Scientist: The target is the archaeal molybdopterin synthase sulfur carrier subunit.

Target sequence: MEVVIKLHGDIREKAGTDTVKLPINENETVDTLLIRLSKRHPVVIEAILDPTTGELKPYFNILLNGRRIQQLRGIHTKLKDRDEIAIFPPVAGGLTDFEKR

Starting minibinder: MRKVRASRRKAERIIEEMIEENRSLLRFVLRRIKEGDYEDFAERAALVVIDEYDLDGEDEEDPVEITSKELAKALLKRLRELLKAMQ

Folding the sequences together gives this model.
Amino acid sequence: MEVVIKLHGDIREKAGTDTVKLPINENETVDTLLIRLSKRHPVVIEAILDPTTGELKPYFNILLNGRRIQQLRGIHTKLKDRDEIAIFPPVAGGLTDFEKR
Amino acid sequence: MRKVRASRRKAERIIEEMIEENRSLLRFVLRRIKEGDYEDFAERAALVVIDEYDLDGEDEEDPVEITSKELAKALLKRLRELLKAMQ
């Protein structure tokens, strides 16, 4: 099984790519996917996690198949073969205001 | 549960390297443990470590058969030590 991670904004340059394909096992979730991403692109993980709390930074958007993971089960959201994950860095006053409606 | 042939020392070193190289990941993992899902998460994490670090099938000195459950125990032990040190 495999998922695709689309990186947006400046995290593309930190990773050296805009697309990361990662293998996944049965019963993987967003949290185990971050471990795989950490091994392959540690700079991306350092950019999206809060070093003080270990939580995802509140202004980063992680989408699973176009839906924010906070509208699903957060980092416990189960992954399926061919899922698409998009990671967006924070933007001033834009997308987050729209999604709060 | 998955079985691999690897040195126990190699598996322990890899876990320590993963944790020390990425402190944000360390705190992320510790938060999962606090939320009460720690044993299931630790085993799932161990399967990922086996895959990403290619632990299976090596020759090193004193190789032993190690399971994902044994790797998860080593991870949990190390994480608990780090949590204790952080207070």
């Amino acid at each position: 099984m495999e998922v695709v991670i689309k990186l947006h904004g400046d995290i593309r340059e930190k990773a050296g790519t805009d697309t990361v394909k990662l293998p996944i096992n049965e019963n993987e979730t967003v949290d185990t996917l971050l471990i795989r991403l950490s091994k392959r692109h540690p700079v991306v993980i350092e950019a999206i996690l809060d070093p003080t709390t270990g939580e995802l930074k509140p202004y980063f958007n992680i989408l699973l198949n176009g839906r924010r993971i906070q509208q699903l089960r957060g980092i416990h959201t189960k992954l399926k073969d061919r899922d698409e994950i998009a990671i967006f860095p924070p933007v001033a006053g834009g997308l987050t205001d729209f999604e709060k409606r | 549960m998955r079985k691999v042939r690897a040195s126990r020392r190699k598996a322990e070193r890899i876990i320590e390297e993963m944790i020390e190289e990425n402190r944000s990941l360390l705190r992320f993992v510790l938060r999962r443990i606090k939320e009460g899902d720690y044993e299931d998460f630790a085993e799932r994490a161990a399967l990922v470590v086996i895959d990403e670090y290619d632990l299976d099938g090596e020759d090193e000195e004193d190789p032993v058969e190690i399971t994902s459950k044994e790797l998860a125990k080593a991870l949990l032990k190390r994480l608990r030590e780090l949590l204790k040190a952080m207070q």

Colleague: Every structure and effect here comes from comparing computed models, not from measurement.

Scientist: How does the binder variant with Phe28→Tyr and Val48→Asp rank against the start?

Colleague: Below it, in the predictions. Phe28 lies against target Leu34, Leu49 and Ile75, and Val48 against target Thr32, Ile35 and Arg36. Burying polar groups there may be costly, but the variant has no reliable pose to show which swap matters.

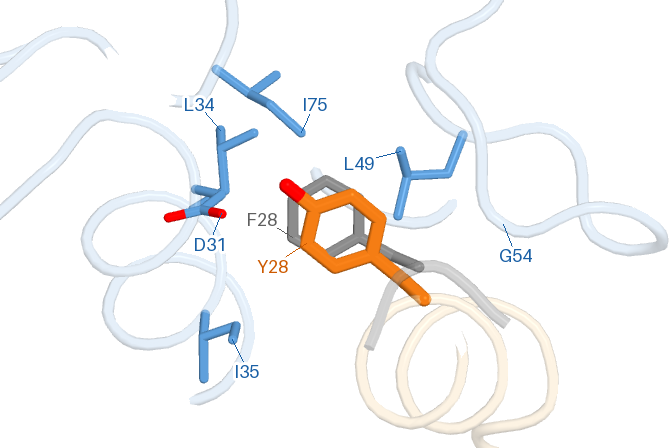
Phe28→Tyr, with the old side chain gray, the new one orange, and target residues including Leu34, Leu49 and Ile75 blue. Throughout, dashed lines are the polar contacts of just the one model drawn; some don't hold up in repeat predictions, and the text doesn't count them.

Scientist: Do Glu35→Thr and Glu52→Tyr make the binder stickier?

Colleague: No, it is predicted to be less sticky. Glu35 only grazes target His76, whereas Glu52 forms salt bridges with target Arg36 and Arg40. Losing those is a plausible cause, though the new pose is uncertain.

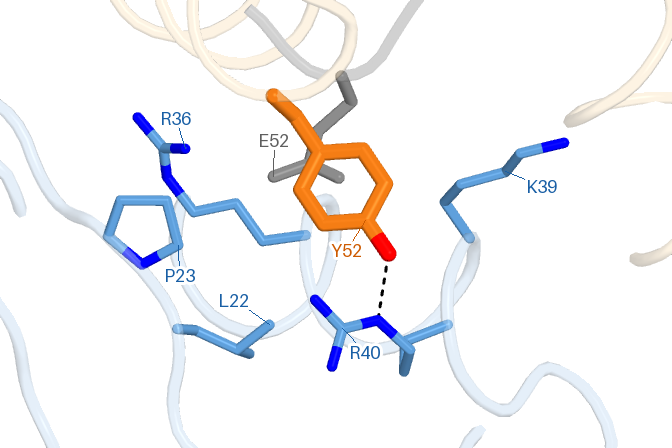
Glu52→Tyr beside target Arg36, Lys39 and Arg40.

Scientist: What's the outcome of Leu83→Ala?

Colleague: No meaningful predicted shift, so the start remains the baseline. Neither side chain, on the binder's third helix, steadily touches the target.

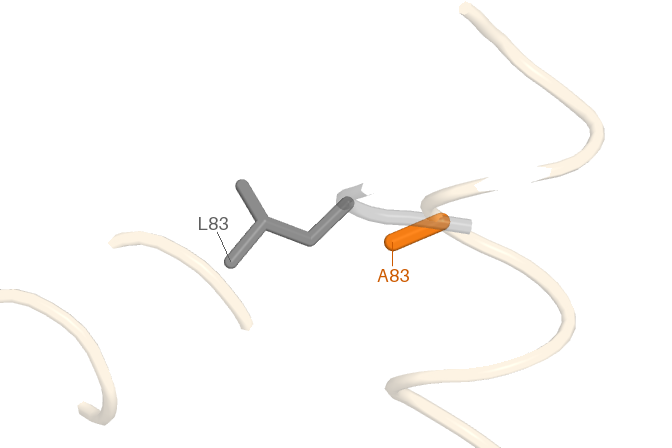
Leu83→Ala, with no target residue nearby.

Scientist: Are Ile14→Val and Leu25→Ile worth keeping?

Colleague: Yes, predicted binding improves, and this becomes the baseline. On the first helix, position 14 makes no steady contact either way. Leu25 rests on target Ile35, while Ile25 also reaches target Leu34, Ser38 and Ile45. That suggests a better fit, though this variant cannot separate the swaps.

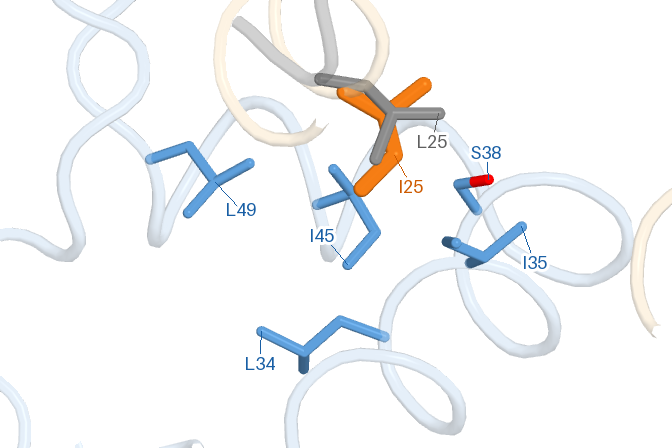
Leu25→Ile among target Leu34, Ile35, Ser38 and Ile45.

Scientist: Do Phe41→Asn and Glu52→Leu disrupt association?

Colleague: Yes, severely, in the prediction. On the second helix, they remove a ring lying against target Asp31 and Thr32 and the charge paired with target Arg36 and Arg40. Either loss could matter, and no dependable pose emerges.

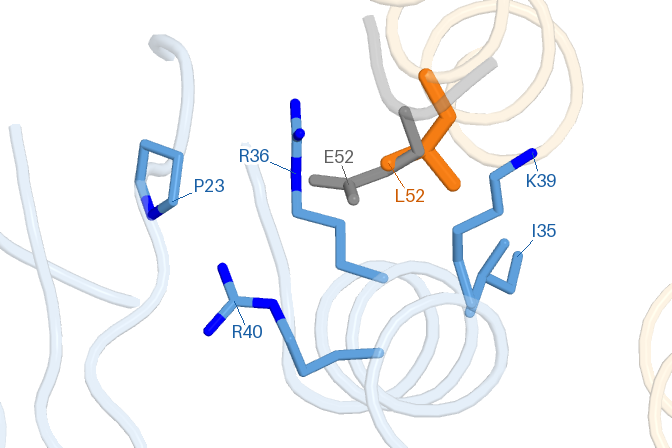
Glu52→Leu near target Arg36, Lys39 and Arg40.

Scientist: Would you keep Arg78→Glu or drop it?

Colleague: Either way, expected binding hardly shifts, so the baseline stands. This third-helix position has no lasting contact with the target, which probably makes the charge reversal tolerable.

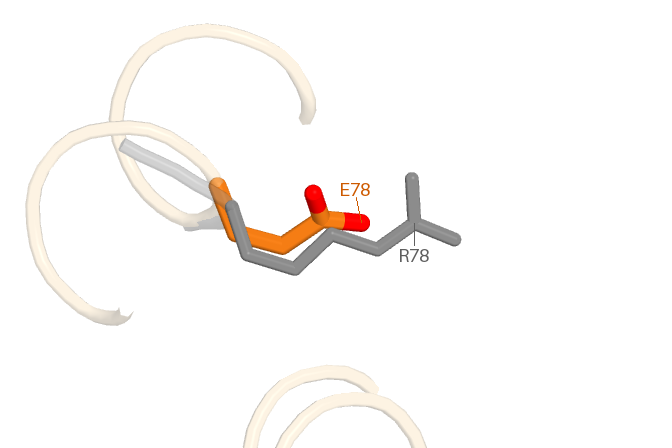
Arg78→Glu, with no target residue close enough to draw.

Scientist: Where does Arg23→Lys rank?

Colleague: About level with the baseline in predicted binding, and it isn't carried forward. Arg23 only brushes target Glu46, so there seems little to lose when lysine gives up that contact.

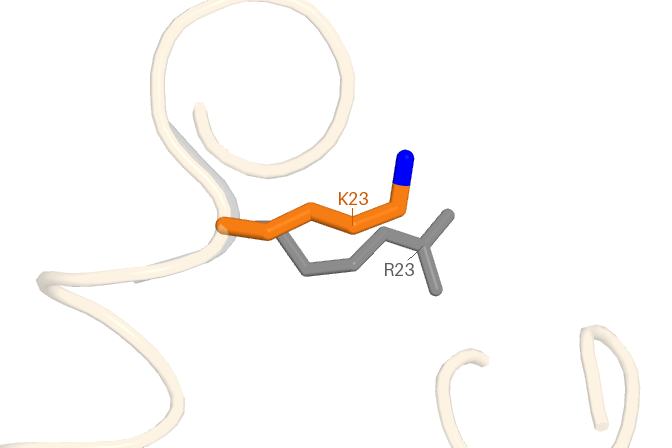
Arg23→Lys, with no target residue in view.

Scientist: Do Phe41→Arg and Glu52→Gln make it stickier?

Colleague: No, it is predicted to be far less sticky. Glutamine is about glutamate's size but lacks the charge to pair with target Arg36 and Arg40, while arginine replaces the flat ring beside target Asp31 and Thr32 with a flexible, charged chain. With two swaps and an unreliable pose, neither can be singled out.

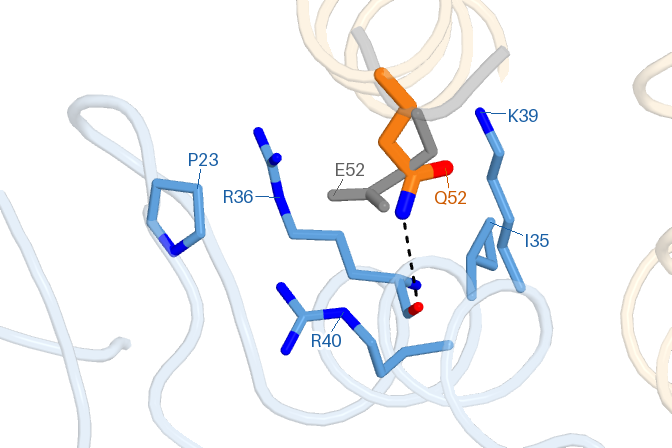
Glu52→Gln near target Arg36, Lys39 and Arg40.

Scientist: What comes of Val29→Ile?

Colleague: A large improvement in predicted binding, making this the baseline. Both residues touch target Ile35, and the extra carbon may fill that hydrophobic contact better. Binder Glu21 also gains a salt bridge to target Lys39, though these changes only partly explain so large a gain.

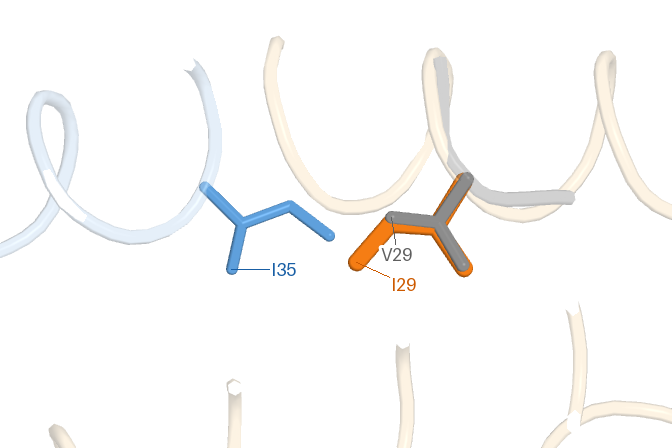
Val29→Ile against target Ile35.

Scientist: If Ile25→Leu were adopted, would it be worth keeping?

Colleague: No, predicted binding declines sharply. Leucine keeps target Ile35 and Ser38 but loses Ile45, and binder Glu21 loses its salt bridge. These side chains are isomers, so shape apparently matters here, with branching next to the backbone preferred. This lone reversal also points to Ile25, rather than Val14, as the source of the earlier gain.

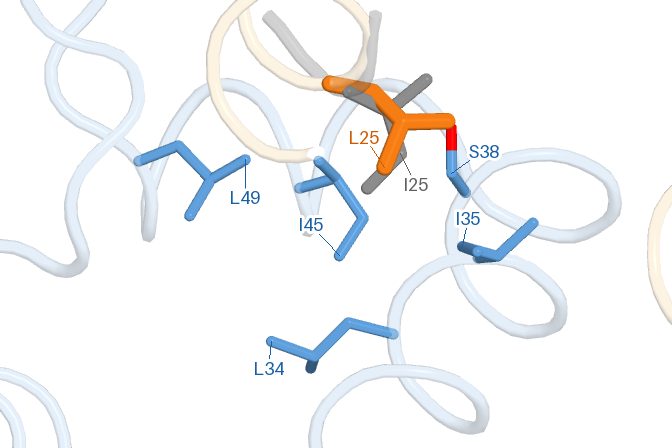
Ile25→Leu among target Leu34, Ile35, Ser38 and Ile45.

Scientist: Do Asp51→Leu and Glu52→Lys disrupt association?

Colleague: Yes, modelled association is badly disrupted. In the baseline, Asp51 hydrogen-bonds to target Asn25 and joins Glu52 in pairing with target Arg36. The swaps remove both negative charges and put a positive one by target Arg36, Lys39 and Arg40. Repulsion is a reasonable inference, though there is no trustworthy pose to confirm it.

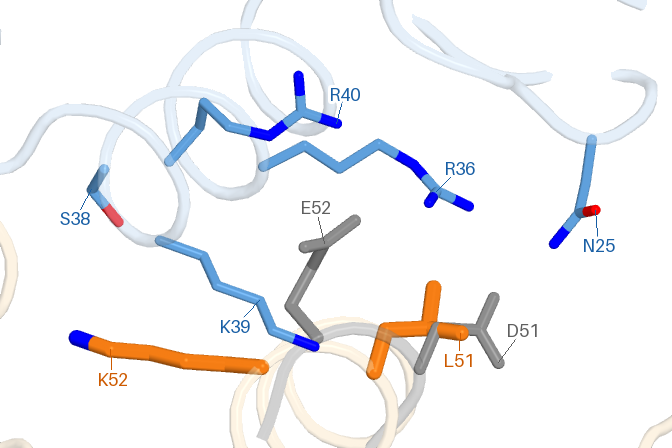
Asp51→Leu and Glu52→Lys near target Asn25, Arg36, Lys39 and Arg40.

Scientist: Would you keep or drop the variant with Phe28→Tyr and Tyr38→Arg?

Colleague: Drop it, since predicted binding suffers. Tyr28 retains most of phenylalanine's neighbors but loses target Ile75, and Arg38 gives up the old ring's contact with target His76. Both variants carrying Tyr28 fare worse, hinting that its hydroxyl suits this largely nonpolar spot poorly, but each includes a second swap.

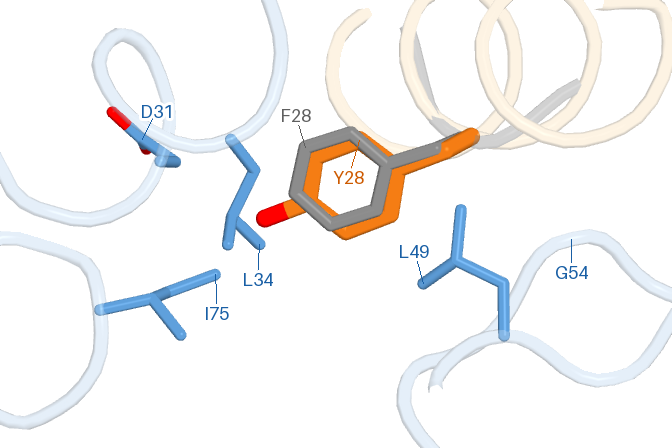
Phe28→Tyr among target Asp31, Leu34, Leu49, Gly54 and Ile75.

Scientist: How does Arg27→Phe rank against the baseline?

Colleague: Far below it in predicted binding. Arg27 donates a hydrogen bond to the backbone of target Pro51. Phenylalanine cannot, and leans on target Thr52 instead, while binder Glu21 loses its bridge to target Lys39. A nonpolar contact seems a poor substitute for the polar link to this loop.

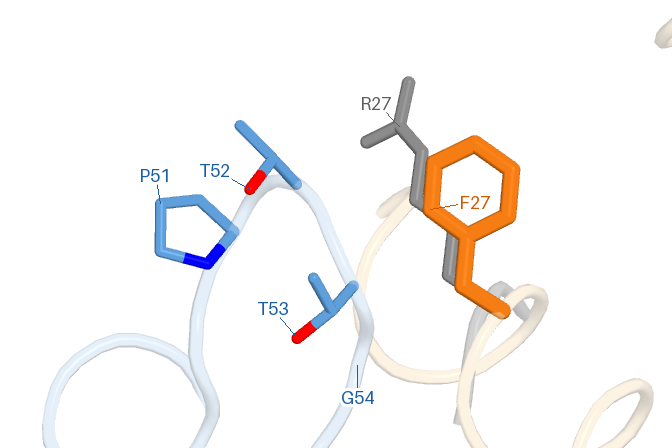
Arg27→Phe beside target Pro51, Thr52, Thr53 and Gly54.

Scientist: Does Ala45→Trp make the binder stickier?

Colleague: No, it is modelled as about equally sticky, so alanine stays. Ala45 just skims target Thr32 and Ile35, whereas tryptophan settles against Ile35. Elsewhere contacts come and go, with binder Ile25 gaining target Leu49 as binder Ser24 loses it, so the gains and losses may cancel.

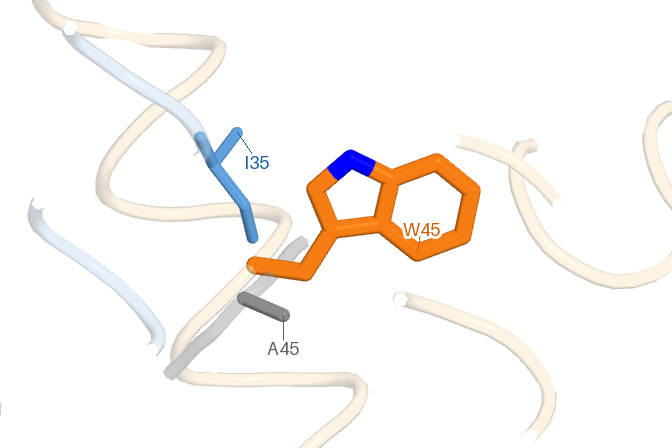
Ala45→Trp beside target Ile35.

Scientist: What's the outcome of Asp37→Leu with Ala45→Ile?

Colleague: A reduction in predicted binding. Position 37 has no steady hold on the target before or after. Ile45 meets target Ile35, but binder Val48 loses that same residue, and binder Arg44 loses a hydrogen bond to the backbone of target Asn27. The second helix may sit less well, though the contacts don't say which swap is responsible.

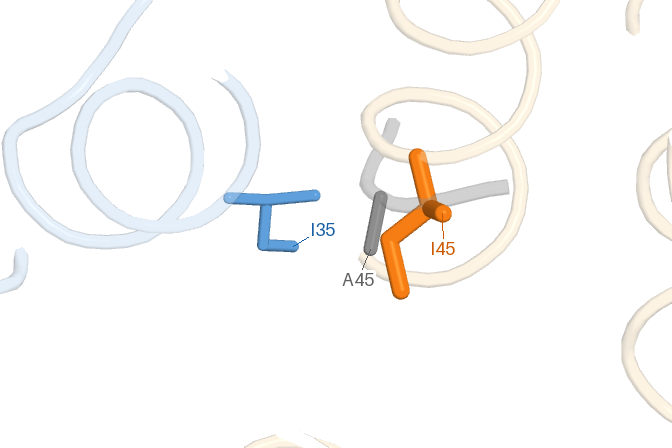
Ala45→Ile beside target Ile35.

Scientist: Would Tyr38→His and Asp51→Gln be worth keeping?

Colleague: No, expected binding declines. His38 still touches target His76, and Gln51 keeps the hydrogen bond to target Asn25. But its link to target Arg36 is a hydrogen bond where aspartate makes a salt bridge. The lost charge is a plausible cause, although the histidine may contribute.

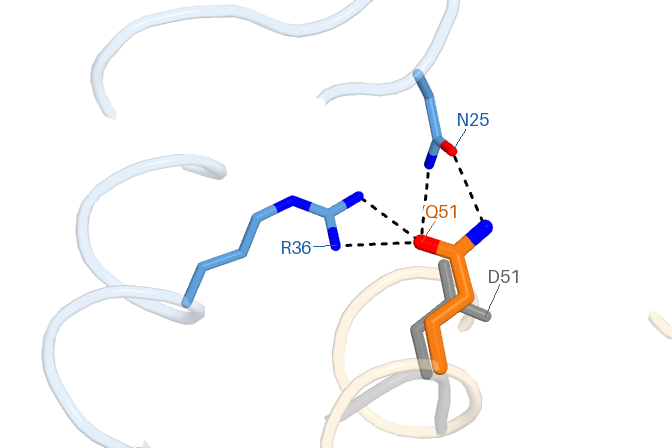
Asp51→Gln near target Asn25 and Arg36.

Scientist: Does Tyr38→Leu disrupt association?

Colleague: No, association is predicted to be promoted, and this becomes the baseline. Leucine gives up target His76 and makes no steady contact of its own, so the benefit looks indirect. Along the binder's first helix, Asn22 gains a hydrogen bond to target Ser38, Leu26 reaches target Ile35 and Phe28 reaches target Glu55, while Ile25 leaves target Ile35 and Ser38. Removing the ring may let the binder settle differently.

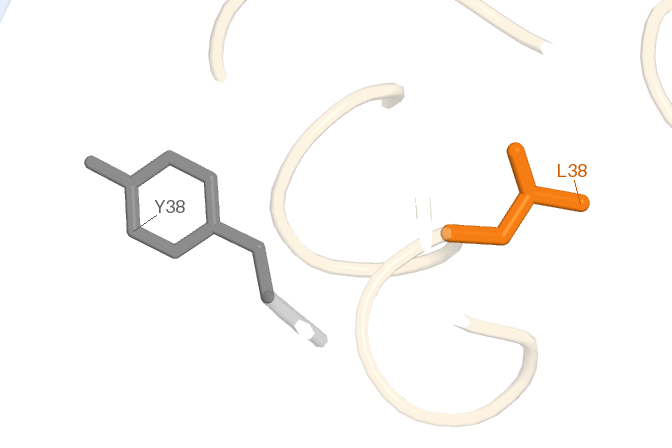
Tyr38→Leu, with the old binder laid onto the new pose and no target residue close enough to draw.

Scientist: Which design comes out best overall?

Colleague: The one carrying Ile14→Val, Leu25→Ile, Val29→Ile and Tyr38→Leu. It is predicted to bind far better than the start, with a confidently modelled interface.

Final sequence: MRKVRASRRKAERVIEEMIEENRSILRFILRRIKEGDLEDFAERAALVVIDEYDLDGEDEEDPVEITSKELAKALLKRLRELLKAMQ

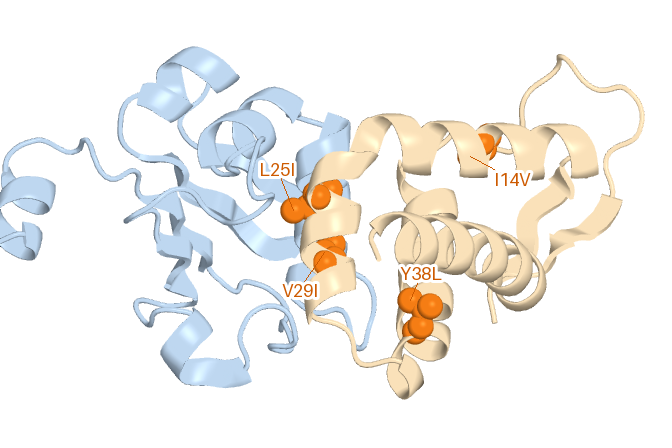
The final complex, with the target pale blue, the binder pale orange, and side chains that differ from the start as orange spheres.

Scientist: So what does this target want from a binder?

Colleague: The predictions favor well-shaped hydrophobic side chains flanked by complementary charges. Binder Ile25, Leu26, Phe28, Ile29, Phe41 and Val48 cover the patch around target Leu34, Ile35, Ile45, Leu49 and Ile75. Single swaps support isoleucine over leucine at 25, isoleucine over valine at 29, and leucine over tyrosine at 38.

Around that patch, the models favor acidic side chains at binder positions 51 and 52, facing target Arg36 and Arg40, though those positions only ever change alongside another swap. Binder Glu21 pairs with target Lys39, binder Arg31 and Arg32 with target Glu55, and binder Arg44 with target Asp31.

The predictions argue against phenylalanine in place of binder Arg27 and, from paired swaps only, against removing those two acids or putting polar groups at 28, 41 or 48. Extra bulk at 45 and the swaps on the third helix bring no predicted gain.